# Nanobody Mutations at a Helix-and-Loop Site on a Bacterial Monooxygenase

An arginine stands out from the site studied here, placing a positive charge on a helical stretch rich in nonpolar side chains. The target is a bacterial antibiotic biosynthesis monooxygenase, and the binder is a nanobody (VHH). All structures and binding effects described below were computed, and none should be taken as an experimental result.

Target sequence: MTNVDVVEVTKFETRSGEEELFRRGMEAGLPILVRQEGYISHEFGTDLDQPLTYWLTVHWQTLQHHTEGFQKSADFQAFVANFRPYLTRPASLSHFSPE

Starting nanobody: EVQLVESGGGLVQPGGSLRLSCTTSTSISSLFFMGWYRQAPGKQRELVASIVGEGGIHYADSMKGRFTISRDNARNTVFLEMNNLTTEDTAVYYCNADQLFTKDDAEDYWGQGTQVTVSS

A model of the two together, with the target as the first chain:
Amino acid sequence: MTNVDVVEVTKFETRSGEEELFRRGMEAGLPILVRQEGYISHEFGTDLDQPLTYWLTVHWQTLQHHTEGFQKSADFQAFVANFRPYLTRPASLSHFSPE
Amino acid sequence: EVQLVESGGGLVQPGGSLRLSCTTSTSISSLFFMGWYRQAPGKQRELVASIVGEGGIHYADSMKGRFTISRDNARNTVFLEMNNLTTEDTAVYYCNADQLFTKDDAEDYWGQGTQVTVSS
């Protein structure tokens, strides 16, 4: 079993006037995230340059913990349901491996 | 591109019920998010109900169990069952759908809307 520190970087663009609903939804959903196998840590914050924009970074032990484990689970659907209605479009997602 | 068509709106008396349908041009099982929103004249569009995947259902607090969202994959359709309607439910109801993630600047998809009018 190989553990590789992988960073998920996810950008969210919220509907105008629904930023607080989005933030509360994310706060309600984060306990689901932090219980996932392979989860290490996260940071959630607001974009300082673009209005209505938020970022989530998550450290995973492996890419597969995120993409094959969490994303394909019922927990992921429950997690996303808390905040997805308040976005203008699907979240943008990238992964990178720290140097 | 996904095309969405809403239907089932109309005129109904207070206390009545309607079932809205949203039919998609692509297989609904390939869509991650489906939501119903509404917009009354002079107001902002607001969430009514949404479904994520097979069972991540969310309702706006003001709907308090009067509305039920469901999906029928075989018919490529998402439903909104609305019960115990009041005049405050009068609005154009819009269907919205999207996939899970994109690395591109994908826009979400909206239908043209269906009018619901609750009047004595």

Numbering runs sequentially along each chain rather than by an antibody scheme. The arginine, target Arg84, initially formed a salt bridge with binder Asp98 and packed against binder Phe33. The nanobody's CDR2 lay along the helical face at Gln77, Val80 and Ala81, while CDR3 reached Phe76, the loop residues Pro90 and Ala91, and Leu93 on a strand. Each mutant was made from, and compared with, the best design so far, called the incumbent. All mutations were in the binder.

## 1. Ser50→Val/Leu100→Lys

This CDR2 and CDR3 pair was computed to be unfavorable. Val50 packed against target Pro85, which serine had only grazed, but Lys100 gave up leucine's contact with target Phe76 and merely brushed Pro90. A charged side chain may suit that aromatic surface poorly, although neighboring contacts also shifted.

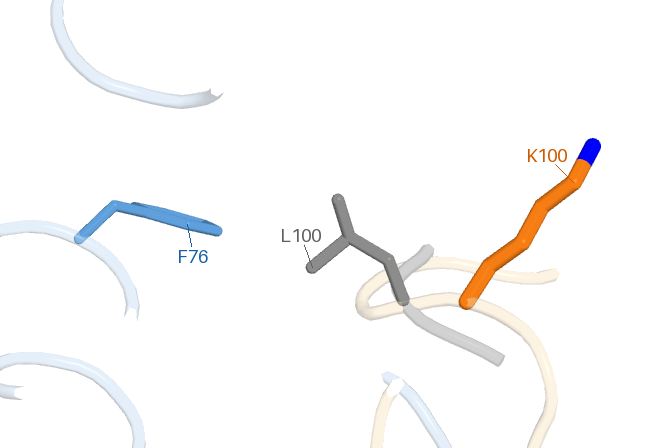
Leu100→Lys beside target Phe76, with the old side chain in gray, the new one in orange and the target in blue. These views use one predicted model apiece and draw its polar contacts as dashes; the discussion ignores those that don't recur across predictions.

## 2. Phe33→Gly/Gly56→Ser/Asp105→Glu

With one mutation in each CDR, the mutant was computed to be strongly unfavorable. It could not be placed reliably on the target. Gly56 and Asp105 had made only marginal contacts, whereas Phe33 had covered target Arg84 and Pro85, so the missing ring is the likeliest cause.

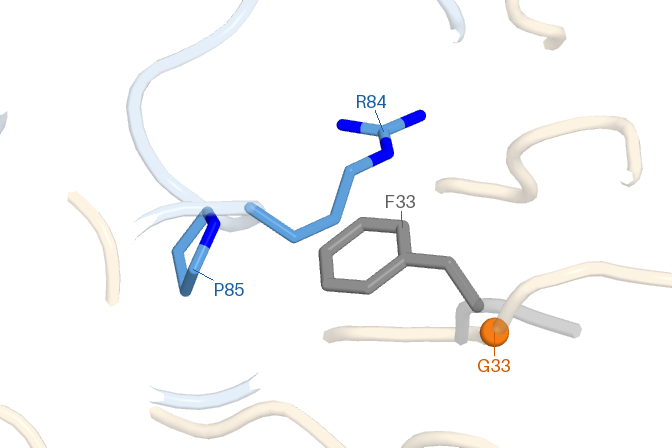
Phe33→Gly near target Arg84 and Pro85, with the mutant laid onto the incumbent's pose.

## 3. Phe33→His/Leu100→Pro/Phe101→Ile

These CDR1 and CDR3 mutations were computed to be unfavorable, and the binding mode became uncertain. Leu100 and Phe101 had both packed on target Phe76, with Phe101 extending to Ala91 and Leu93. Proline restricts the backbone, isoleucine has less reach than phenylalanine, and histidine is more polar; any of these could have mattered.

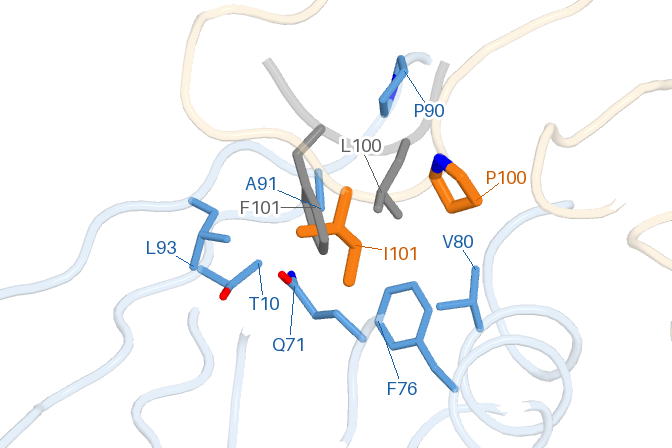
Phe101→Ile and Leu100→Pro among target residues including Phe76, Val80, Ala91 and Leu93.

## 4. Val52→Ser/Lys103→Ser/Asp108→Leu

The computed effect of this CDR2 and CDR3 combination was strongly unfavorable. No dependable pose emerged. Serine offers less nonpolar surface than Val52 had presented to target Gln77, Val80 and Ala81, and leucine cannot reproduce the salt bridge from Asp108 to target Arg15. Lys103 had no stable contact to lose.

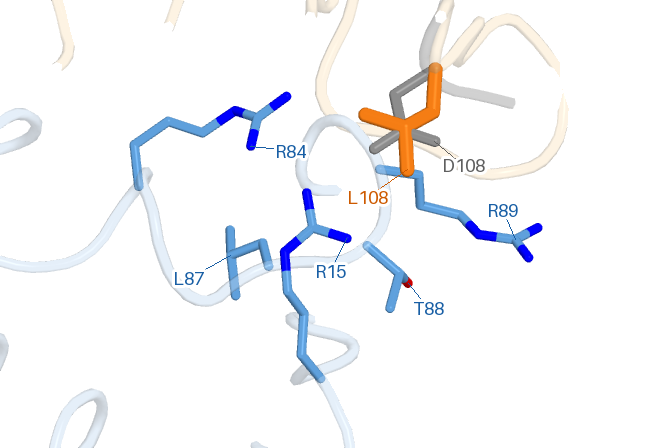
Asp108→Leu near target Arg15, Arg84 and Arg89, with the mutant superimposed on the incumbent's pose.

## 5. Phe33→Leu/His58→Met/Asp108→Gln

This mutant, altered in all three CDRs, was computed to be highly unfavorable. Its position on the target was unresolved. The mutations removed the ring over target Arg84, the histidine hydrogen-bonded to Tyr86 and the charge paired with Arg15, losses whose effects could not be separated.

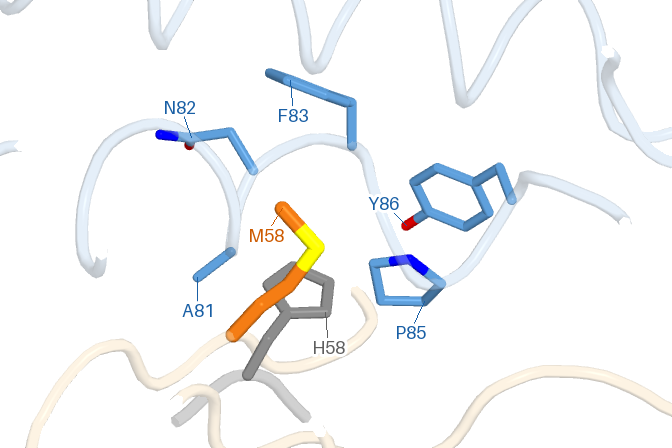
His58→Met near target Ala81, Pro85 and Tyr86.

## 6. Val52→Ile/Asp98→Val/Thr102→Val

Together, these CDR2 and CDR3 mutations were computed to be strongly unfavorable. The model found no convincing pose. Isoleucine and valine roughly preserve the shapes at positions 52 and 102, whereas Val98 removes the counter-charge to target Arg84, making that mutation the leading suspect.

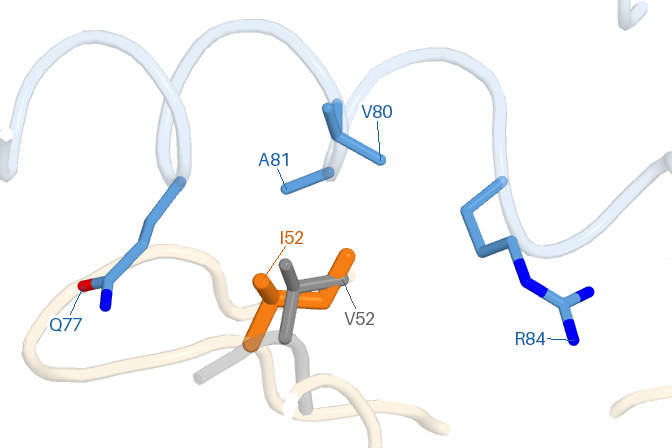
Val52→Ile against target Gln77, Val80, Ala81 and Arg84.

## 7. Gly56→Tyr/Glu107→Asp

This pair was computed to be favorable and became the incumbent. In CDR2, Tyr56 packed on target Gln77, Ala78 and Ala81, a surface glycine had scarcely reached. Small alanine side chains leave room for a ring to lie against a helix, which plausibly explains the gain, since CDR3 position 107 made no steady contact in either form. Elsewhere, binder Val52 gained packing on Arg84, while framework Tyr37 lost its hydrogen bond to the target's Pro85 backbone.

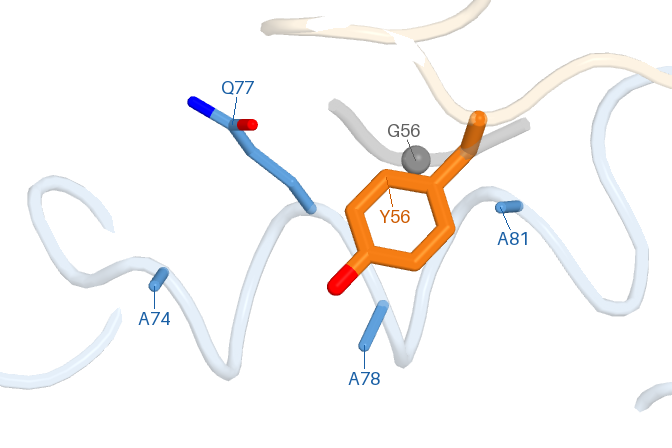
Gly56→Tyr over target Ala74, Gln77, Ala78 and Ala81.

## 8. Tyr56→Gln/Thr102→Val/Lys103→Tyr

These CDR2 and CDR3 mutations were computed to be unfavorable. Gln56 touched the same target residues as tyrosine, Val102 remained marginal, and Tyr103 added packing on target Leu93. Binder Val52 exchanged packing on Arg84 for Gln77. The contacts do not clearly explain the decline, although glutamine may cover the alanines less effectively than a ring.

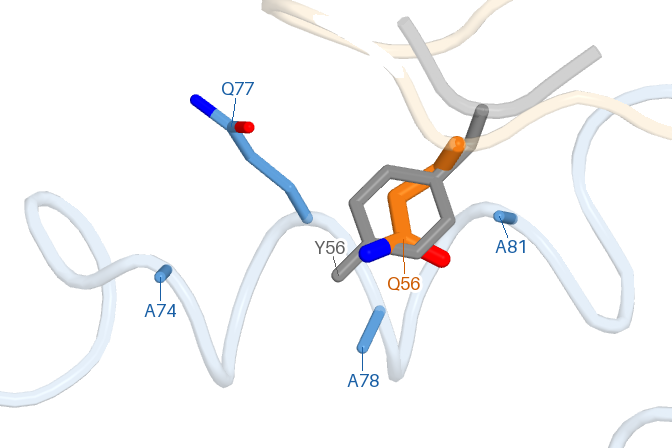
Tyr56→Gln beside target Gln77, Ala78 and Ala81.

## 9. Phe33→Asp/Tyr56→Ser

Changing these CDR1 and CDR2 residues was computed to be very unfavorable. The mutant lacked a trustworthy pose, having lost the rings over target Arg84 and the Ala78–Ala81 patch. An aspartate near the arginine might seem attractive, but it did not rescue this combination.

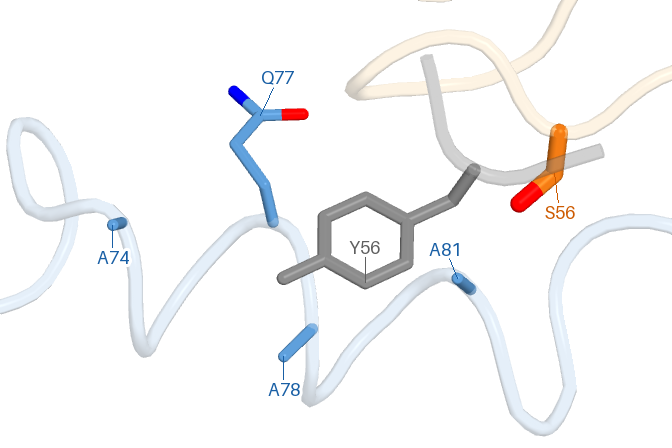
Tyr56→Ser facing target Gln77, Ala78 and Ala81.

## 10. Phe32→Leu/Glu54→Pro/Asp108→Asn

Spanning all three CDRs, this set was computed to be favorable and was carried forward. Leu32 relinquished phenylalanine's packing on target Phe76, Gln77 and Val80, and binder Leu100 took up contact with those same residues. The smaller side chain may therefore have made room for CDR3. Pro54 lost a backbone hydrogen bond to Gln77 but may have stiffened CDR2. Asn108 packed on target Pro90, as aspartate had in the incumbent.

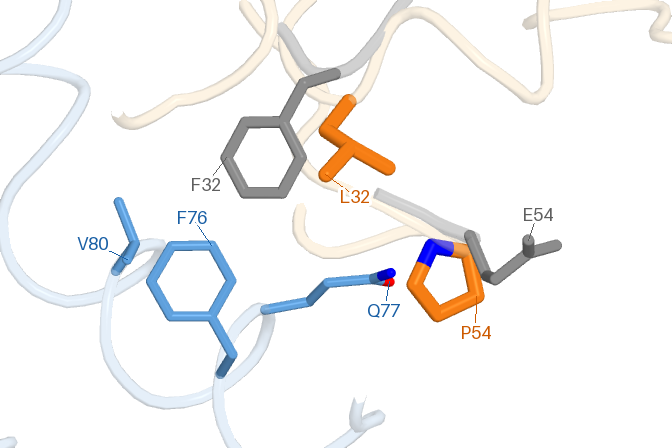
Phe32→Leu and Glu54→Pro near target Phe76, Gln77 and Val80.

## 11. Phe33→Tyr/Val52→Ile/Thr102→Val

One conservative mutation in each CDR gave a mutant computed to be favorable, which replaced the incumbent. Their contact partners did not change, leaving the cause open. Tyr33 stayed on target Arg84, Ile52 on Gln77, Ala81 and Arg84, and Val102 on Pro90, with backbone hydrogen bonds to Ala91 and Leu93. Fuller nonpolar packing is one possibility. Ile52 and Val102 had both appeared in mutant 6, strengthening the suspicion against Val98, though the background differed.

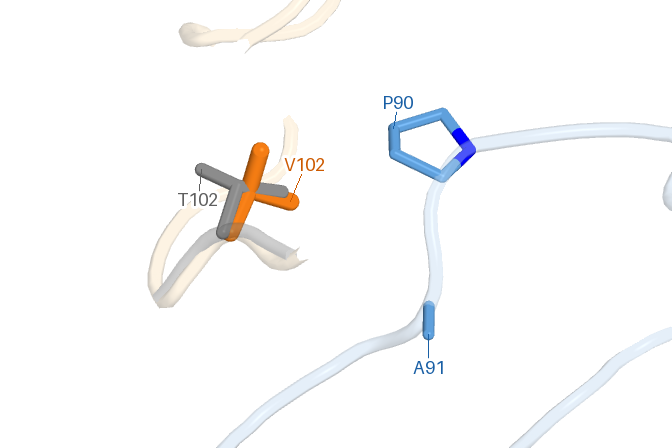
Thr102→Val beside target Pro90 and Ala91.

## 12. His58→Met/Asn96→Asp/Asp105→Gln

These mutations in CDR2 and CDR3 were computed to be strongly unfavorable. No binding mode was well supported. His58 had packed on target Pro85, and Asp105 had by now formed a salt bridge with target Arg89, which neutral glutamine cannot make. Asp96 added charge at a position only grazing Arg84, possibly too near binder Asp98.

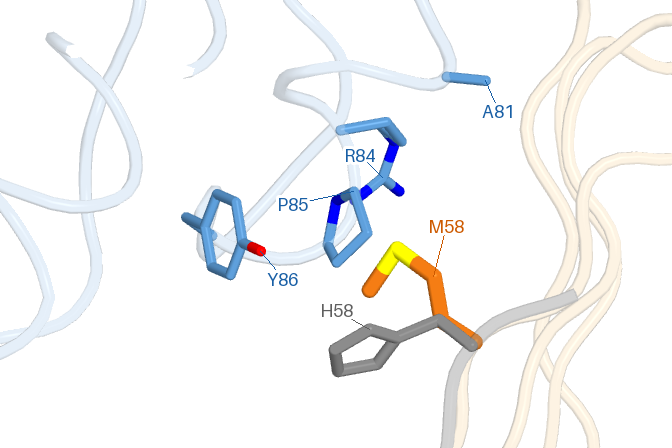
His58→Met near target Arg84, Pro85 and Tyr86, with the mutant laid onto the incumbent's pose.

## 13. Tyr33→Phe/Gly53→Tyr/Asp98→Glu

The computed result of these mutations, one per CDR, was markedly unfavorable. Phe33 still packed on target Arg84, Glu98 kept the salt bridge, and Tyr53 added packing on Gln77. However, binder Leu100 lost its packing on Phe76 and Val80 and its backbone hydrogen bond to Ala91. The longer acid or the bulk at position 53 may have displaced CDR3.

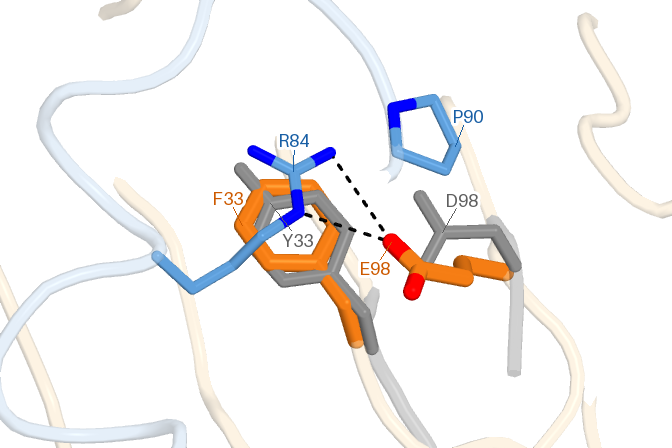
Asp98→Glu and Tyr33→Phe around target Arg84 and Pro90.

## 14. Gly53→Asp/Leu100→Phe

This CDR2 and CDR3 pair was computed to be unfavorable. Asp53, like glycine, only brushed target Gln77. Phe100 reached beyond leucine to Phe83, Arg84, Leu87 and Ala91, but binder Phe101 lost contact with target Phe12, Val80 and Phe83. The adjacent rings appeared to compete for one hydrophobic pocket, although replacing the flexible glycine may also have been costly.

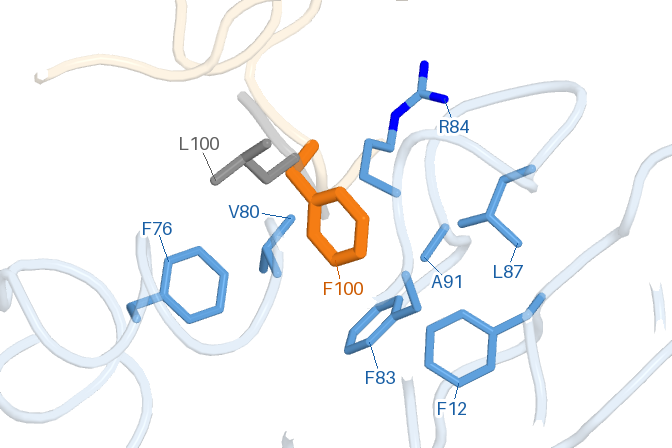
Leu100→Phe among target residues including Phe12, Phe76, Val80, Phe83 and Leu87.

## 15. Tyr33→Trp/Asp98→Phe/Phe101→Tyr

These CDR1 and CDR3 enlargements were computed to be strongly unfavorable. The pose could no longer be established. Phe98 removed the charge facing target Arg84, and Trp33 added bulk beside it. Phe101 had nestled among target Thr10, Phe12, Phe76, Val80, Phe83, Ala91 and Leu93, largely nonpolar surroundings where a hydroxyl might lack room or a partner.

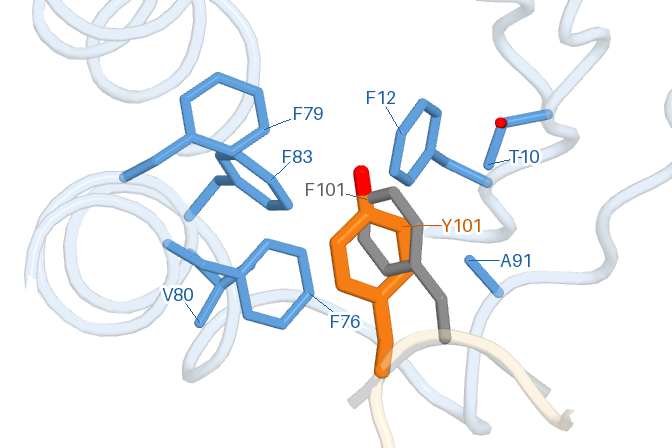
Phe101→Tyr among target residues including Thr10, Phe12, Phe76 and Phe83.

## 16. Val102→Thr/Asn108→Asp

Restoring these two original CDR3 residues was computed to be unfavorable. Both still packed on target Pro90, position 102 kept its backbone hydrogen bonds, and binder Asp105 gained a backbone hydrogen bond to Arg89. The contacts thus offer no explanation, though proline's nonpolar ring may prefer less polar neighbors.

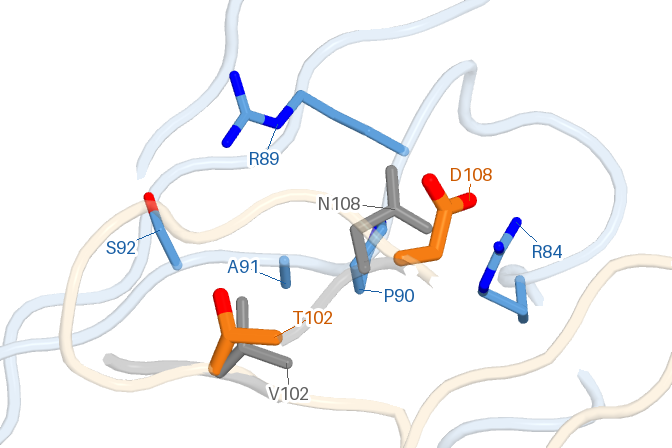
Val102→Thr and Asn108→Asp near target Arg89, Pro90 and Ala91.

## The resulting design

Mutant 11 was the overall best. It was computed to be far more favorable than the starting nanobody, with a confidently predicted interface, and combined Phe32→Leu/Phe33→Tyr/Val52→Ile/Glu54→Pro/Gly56→Tyr/Thr102→Val/Glu107→Asp/Asp108→Asn.

Final nanobody: EVQLVESGGGLVQPGGSLRLSCTTSTSISSLLYMGWYRQAPGKQRELVASIIGPGYIHYADSMKGRFTISRDNARNTVFLEMNNLTTEDTAVYYCNADQLFVKDDADNYWGQGTQVTVSS

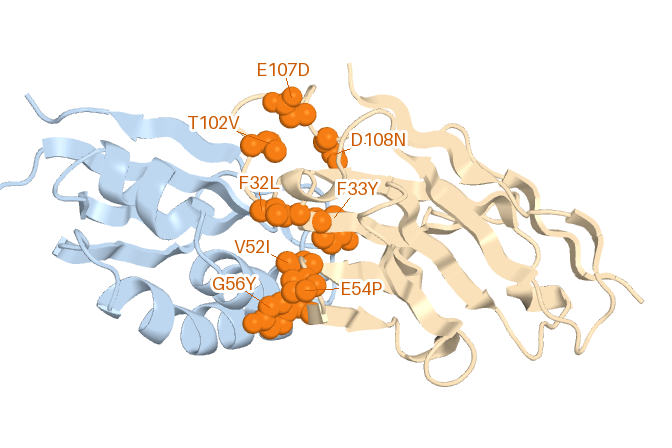
The final complex, with the target in pale blue, the binder in pale orange and side chains differing from the start as orange spheres.

## What the predictions favor

No mutation was tested alone, so these preferences are inferences. The predictions favored meeting target Arg84 with a short acid at binder position 98 and a phenylalanine or tyrosine ring at 33. They favored Phe101 in the pocket lined by target Phe12, Phe76 and Phe83, with the slimmer Leu100 beside it and a modest side chain at 32. Along the helix, the preferred binder residues were a branched aliphatic at 52, tyrosine at 56 over the target's alanines, and histidine at 58 against Pro85. At the target's loop and strand, they were Val102, with its backbone bonded to Ala91 and Leu93, neutral Asn108 against Pro90, and Asp105 opposite Arg89.

The models disfavored combinations that removed the aromatic at 33 or 56, replaced Asp98, His58 or Gly53, or put charge, proline or a second ring at 100. Added contacts were a poor guide whenever they came at the expense of CDR3's fit in the hydrophobic pocket.